# Mutational analysis of a nanobody designed against a *Paracoccus* superoxide dismutase domain protein

The target is a superoxide dismutase copper/zinc binding domain-containing protein from *Paracoccus*.

Target sequence: MMTRVKTATLLAILAAGPVMAAETTSLSADLADGQDNARGTVEATETPSGMMHVKIQLMDVPQGIYGAHLHETGLCEGPDFKSAGGHLAQDGEDHGVLSENGPHIGDMPNVHVPENGAIIVEYFIPELGADLISDDDGTAFMLHAQADDLTSQPSGDAGDRMLCGVLAEAS

Starting nanobody (VHH), numbered sequentially: QVQLVESGGGLVQAGGSLRLSCAASGFTSSIPIMAWYRQAPGKEREWVAAIFVRVNRTKYADSVKGRFTISRDNAKNTVYLQMNSLKPEDTAVYYCYVLDNGPYWGQGTQVTVSA

Structure prediction before any mutation:
Amino acid sequence: MMTRVKTATLLAILAAGPVMAAETTSLSADLADGQDNARGTVEATETPSGMMHVKIQLMDVPQGIYGAHLHETGLCEGPDFKSAGGHLAQDGEDHGVLSENGPHIGDMPNVHVPENGAIIVEYFIPELGADLISDDDGTAFMLHAQADDLTSQPSGDAGDRMLCGVLAEAS
Amino acid sequence: QVQLVESGGGLVQAGGSLRLSCAASGFTSSIPIMAWYRQAPGKEREWVAAIFVRVNRTKYADSVKGRFTISRDNAKNTVYLQMNSLKPEDTAVYYCYVLDNGPYWGQGTQVTVSA
């Protein structure tokens, strides 16, 4: 009485699940002055290279040179915009590209507004991600009333906060 | 070819209403900002209202808050200005404005509010 045990080879079929493409996050800010007049927009878009593409479009802004920064708190309570807090910075960063330990991750070149009051500027910011912008405290874009001197602590002696907008998910 | 075409201006009695329209064409991307400006005789052009399209927010000059409403038809790339409780001081040429990789202006439409 011979009992043959048949060895069944179990073939594991690896099912490849759907490959989910990484979403590109785009954020937008509605810029206003201290009297809530519309002054432009800022768009921040994640890129495949890992840099943040920042596009600033200004309208009806007086001719001049203005400091531009990201601020650590996503609040724009006029007229003074103190609710936005300080500059968006990582640990150990000082203000300005001319500072040995600078710049802040949120520091940007000065914006030169021409006579007609409108300009477009674009930046690429390394290491800035949507997770830093859309954290629990949020992020604001700020245009200051004076030029950033690129070195004075803590804010480049850029003067009063002139325009503010909260970066929020763009639809 | 980018174009902004305003319509809906005219003569109205004080306390009346008008609805302005602006059809935007020739834009290849989503427009970030659509707005209305106005210029009264002998005055500088002034901002009236804006819509921030990508975050769906509206803002108004203090002189028109509660009386004017800006709105948009997404399907047609058309912006509207509903003007209620019109006053003689609202008399102006009204300009459609788009900010999308630079400023674009319409030709303007006359609004006249008689006492």

All structures and effects on binding are computed, not measured.

## 1. F52R

The first trial makes F52R in the nanobody's CDR2, where Phe52 rests against target Asp30 and Ala38. The variant is predicted to bind far more weakly than the starting design, which remains the parent sequence. No reliable binding mode emerges, suggesting that a possible charge pair with Asp30 cannot replace the ring's packing.

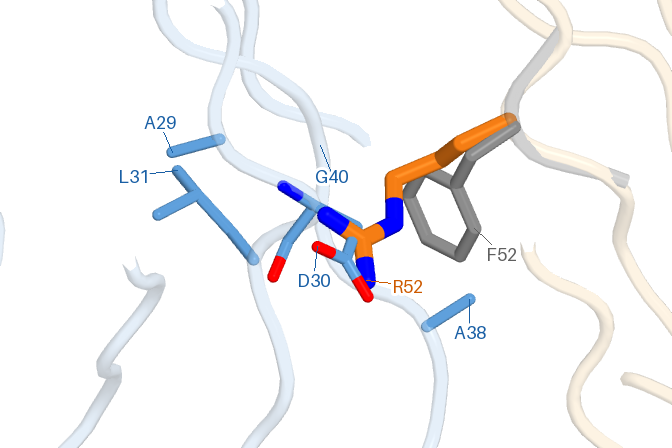
F52R overlaid on the parent pose near target Asp30 and Ala38, with the old side chain gray, the new one orange and target residues blue. Only one of the repeated predictions is pictured each time, with dashes for its possible hydrogen bonds; the text follows the consensus of the predictions, so the two can differ.

## 2. P32F/G102N

P32F/G102N changes CDR1 Pro32, which grazes target Thr41, Glu43 and Gln57, and CDR3 Gly102, which grazes target Gln57 and Ile120. The result is a much poorer predicted binder and is discarded. The complex cannot be modelled with confidence, and neither mutation can be blamed individually.

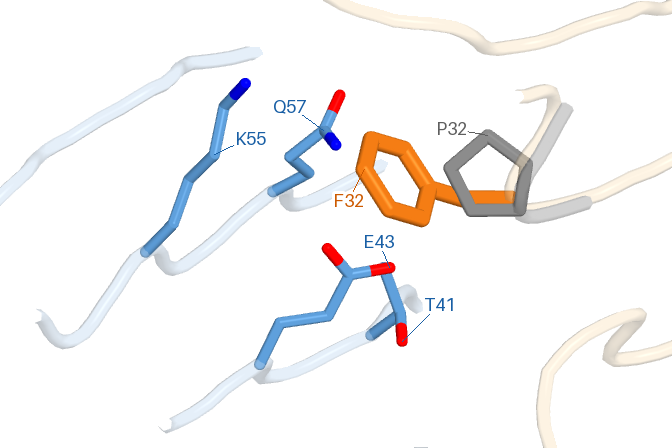
P32F overlaid on the parent pose beside target Thr41, Glu43 and Gln57.

## 3. Y97N

Nanobody Tyr97, in CDR3, lies against target Met59. With Y97N, the design is predicted to bind far worse, so tyrosine stays. The variant has no dependable placement, perhaps because a small amide cannot cover the hydrophobic methionine as a ring does.

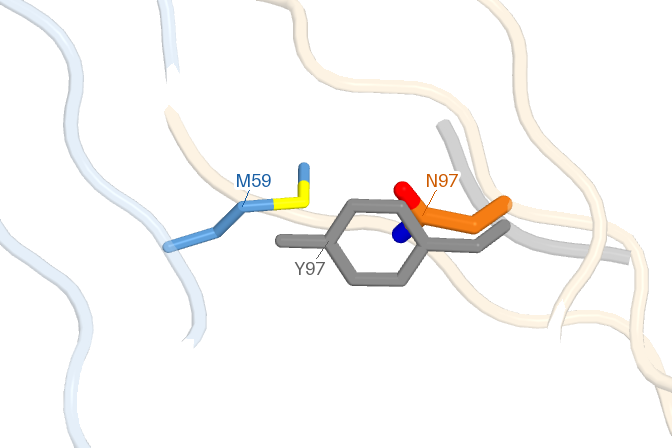
Y97N beside target Met59.

## 4. R57N

R57N shortens a CDR2 side chain that only brushes target Asp30. This variant is predicted to bind more tightly and becomes the parent sequence. Asn57 forms a hydrogen bond with Asp30, while nanobody Lys59 loses its salt bridge to that residue. A compact, well-placed donor apparently outweighs the lost charge pair.

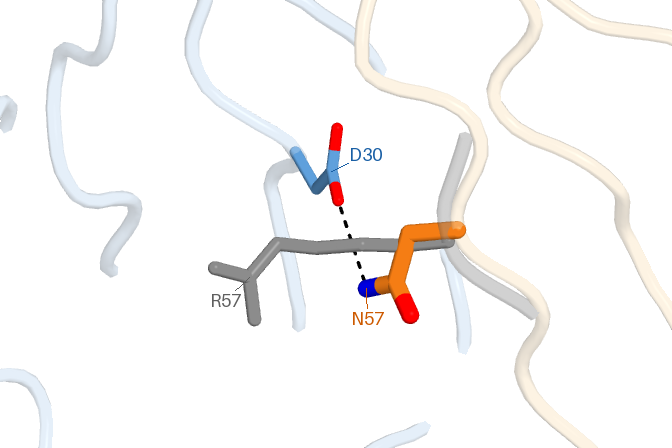
R57N beside target Asp30.

## 5. G102D

G102D adds a carboxylate where nanobody Gly102 lightly touches target Gln57 and Ile120. The variant is a poorer predicted binder and is set aside. Asp102 finds no consistent partner. Elsewhere, nanobody Phe52 gains contact with target Thr41, and framework Tyr37 loses contact with target Met59. In this sequence context, the aspartate may restrict the loop without offering anything in return.

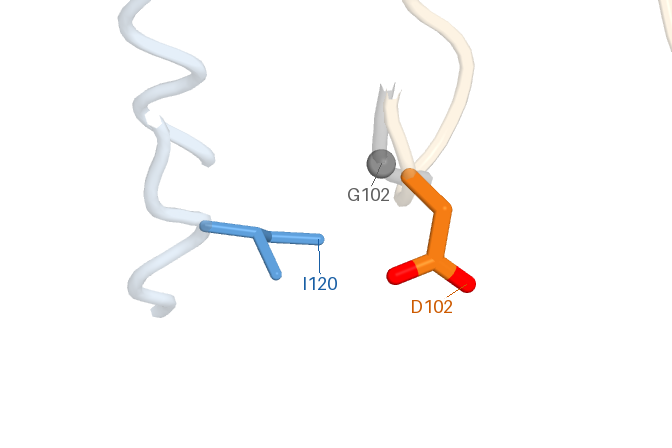
G102D near target Ile120.

## 6. N57Y

N57Y replaces the nanobody asparagine that donates a hydrogen bond to target Asp30. It is predicted to bind much more weakly, and Asn57 is kept. No convincing complex is obtained; tyrosine is probably too bulky to put its hydroxyl where the amide sits.

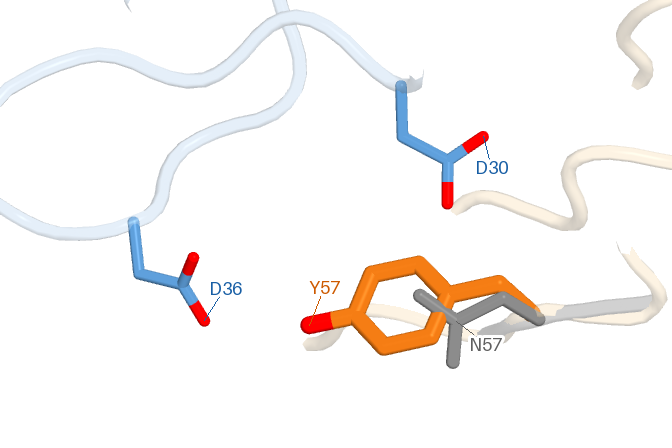
N57Y overlaid on the parent pose near target Asp30 and Asp36.

## 7. R54D

CDR2 Arg54 packs and forms a salt bridge with target Glu43, and makes backbone hydrogen bonds with target Ser171. Reversing its charge with R54D gives a far poorer predicted binder, which is dropped. Asp54 holds no stable contact. Nanobody Trp47 and Lys59 lose their packing on target Ala38 and Ala32, respectively, although nanobody Phe52 gains target Thr41. Repulsion from Glu43 plausibly dislodges this part of the loop.

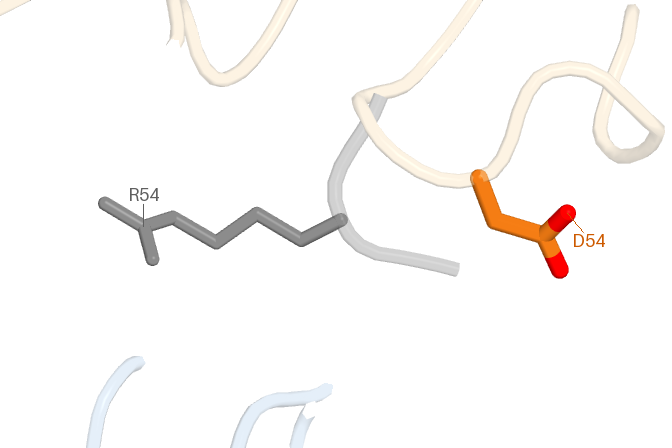
R54D, with the parent nanobody overlaid on the variant's pose.

## 8. N57K

N57K offers target Asp30 a positive charge in place of the hydrogen bond from nanobody Asn57. The variant is predicted to bind far worse, leaving the parent sequence unchanged. Its binding mode is unresolved. Since arginine, tyrosine and lysine all trail asparagine, fit seems to matter more here than complementary charge.

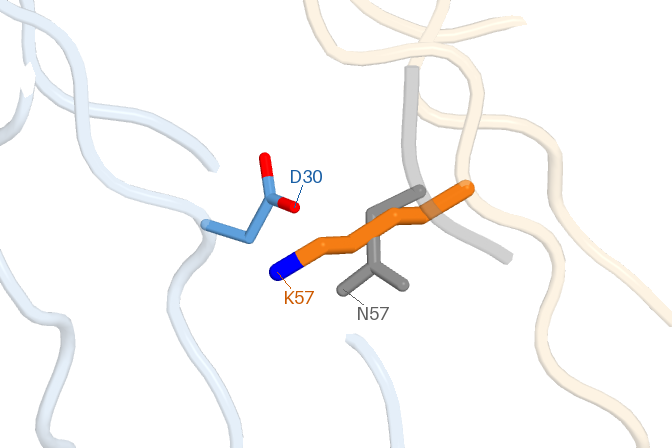
N57K beside target Asp30.

## 9. V55S

In CDR2, V55S replaces a valine that sits against target Ser28. The result is a better predicted binder and is carried forward. Ser55 forms a hydrogen bond with target Asp30, which again suggests that this carboxylate suits small, neutral donors.

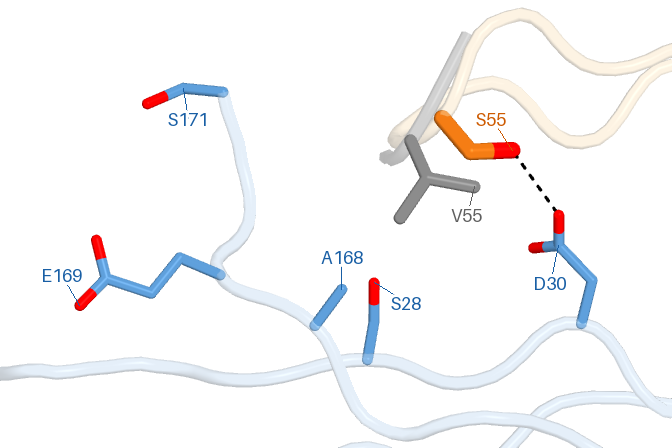
V55S among target Ser28, Asp30 and Ser171.

## 10. F52Y

F52Y adds a hydroxyl to the nanobody ring that covers target Asp30 and Ala38. The variant is predicted to bind about as well as the parent sequence and is not adopted. Tyr52 keeps that packing, reaches target Thr41 and bonds to the backbone of target Leu31. The cost of stripping water from the hydroxyl may cancel these gains.

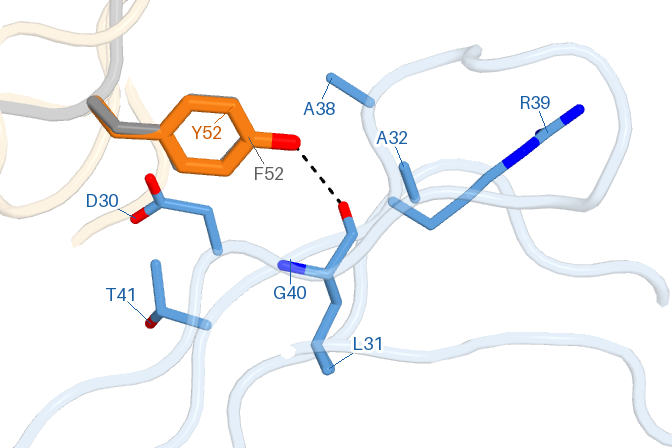
F52Y with target Asp30, Leu31, Ala38 and Thr41.

## 11. L99V

CDR3 Leu99 nestles against target Gln57 and Met59, and L99V shortens it. Predicted binding is essentially unchanged, so leucine remains. Val99 retains both partners, adds target Ala118 and makes a backbone hydrogen bond to Gln57. Other gains and losses appear to balance: nanobody Pro103 meets target Asn116, for example, while nanobody Asn101 loses its bond to target Lys55.

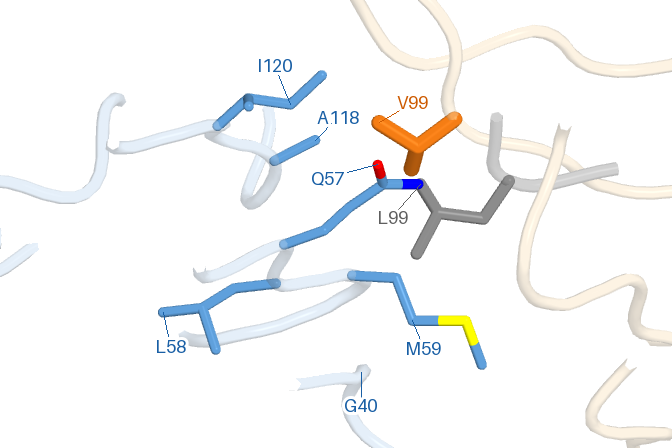
L99V with target Gln57, Met59 and Ala118.

## 12. L99Q

L99Q puts a polar side chain in place of the same leucine, beside target Gln57 and Met59. This is a comparable predicted binder, and the parent sequence stands. Gln99 forms hydrogen bonds with the target backbone at Leu58 and Ile119 and packs against target Ala118 and Ile120. Nanobody Asn101, however, loses its bonds to target Lys55 and Gln57, so one polar network seems to replace another.

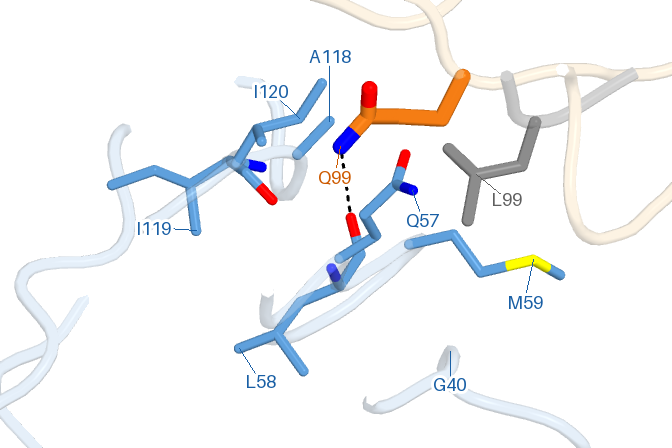
L99Q with target Leu58, Ala118, Ile119 and Ile120.

## 13. F52Y/N101D

F52Y/N101D alters the ring over target Asp30 and Ala38 together with CDR3 Asn101, which bonds to target Lys55 and Gln57 and leans on target Ile120. The variant is predicted to bind about equally well and is not retained. Tyr52 repeats its contacts from trial 10, whereas Asp101 merely skims Ile120, and nanobody Leu99 loses target Met59. Because F52Y alone is also neutral, the Asn101 side chain appears replaceable in this setting.

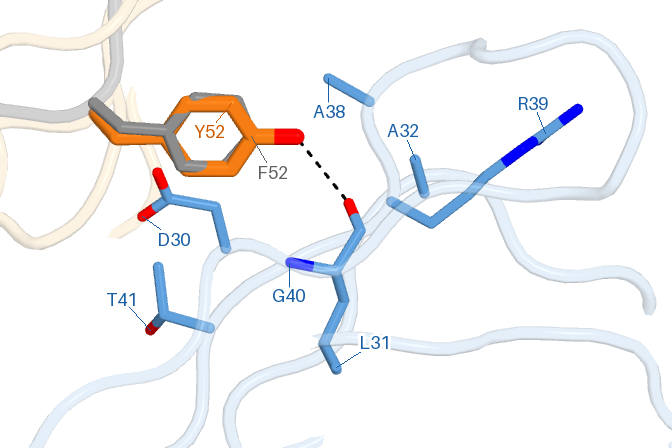
F52Y in the double mutant, with target Asp30, Leu31 and Ala38.

## 14. G102D/P103E

G102D/P103E places adjacent acids in CDR3, where Gly102 scarcely reaches target Gln57 and Ile120 and Pro103 contacts target Ala118. The pair is predicted to bind more tightly and joins the parent sequence. Glu103 keeps the Ala118 contact, and Asp102 only grazes Ile120. Nanobody Phe52 and Leu99 gain target Thr41 and Leu58, respectively, while nanobody Ile33 and Tyr37 lose target Gly40 and Met59.

These contacts do not clearly explain the gain. G102D alone is unfavorable in trial 5, before V55S, and P103E is untested alone, so the credit belongs to the pair.

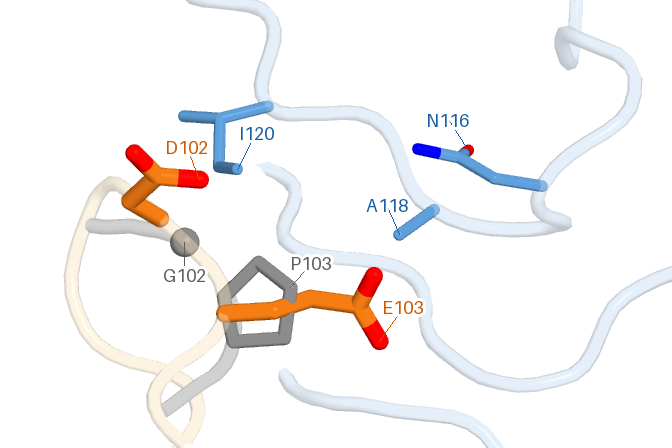
G102D/P103E near target Asn116, Ala118 and Ile120.

## 15. A35G/L99I

A35G/L99I trims CDR1 Ala35, in marginal contact with target Met59, and moves the branch point of nanobody Leu99, which lies on target Gln57, Leu58 and Met59. The variant is predicted to bind far more weakly and is rejected. No trustworthy pose is found. A loosened fold or disturbed packing around Met59 could be responsible, but the two mutations are not separated.

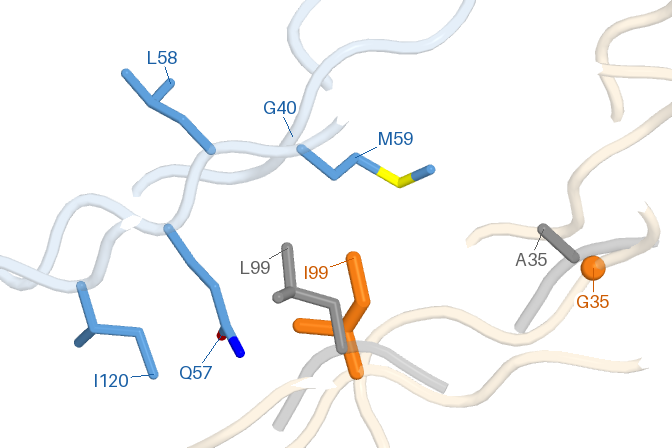
A35G/L99I with target Gln57, Leu58 and Met59.

## Final design and target preferences

The best design carries V55S/R57N/G102D/P103E. It is predicted to bind far better than the starting nanobody, with a confidently modelled interface.

Final sequence: QVQLVESGGGLVQAGGSLRLSCAASGFTSSIPIMAWYRQAPGKEREWVAAIFVRSNNTKYADSVKGRFTISRDNAKNTVYLQMNSLKPEDTAVYYCYVLDNDEYWGQGTQVTVSA

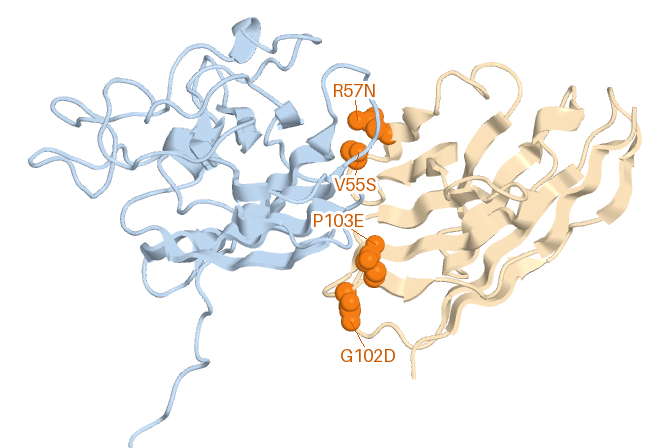
The final complex, with the target pale blue, the nanobody pale orange and the V55S/R57N/G102D/P103E side chains as orange spheres.

The predictions favor a CDR2 that meets target Asp30 with small, neutral donors at 55 and 57 and an aromatic ring, Phe or Tyr, at 52. Positive charges flank this site, with nanobody Arg54 pairing with target Glu43 and nanobody Lys59 with target Asp36. Framework Trp47 covers target Asn37 and Ala38.

Target Met59 is modelled against the hydrophobic side chains of nanobody Ile33, Tyr97 and Leu99, although position 99 also accepts Val or Gln. In CDR3, Asp102 is favored only in combination with Glu103.

In the nanobody, the predictions argue against Arg at 52, Asp at 54, long or bulky residues at 57 and Asn at 97, as well as the pairs P32F/G102N and A35G/L99I. Neither an opposite charge nearby nor an extra hydrogen bond guarantees tighter predicted binding.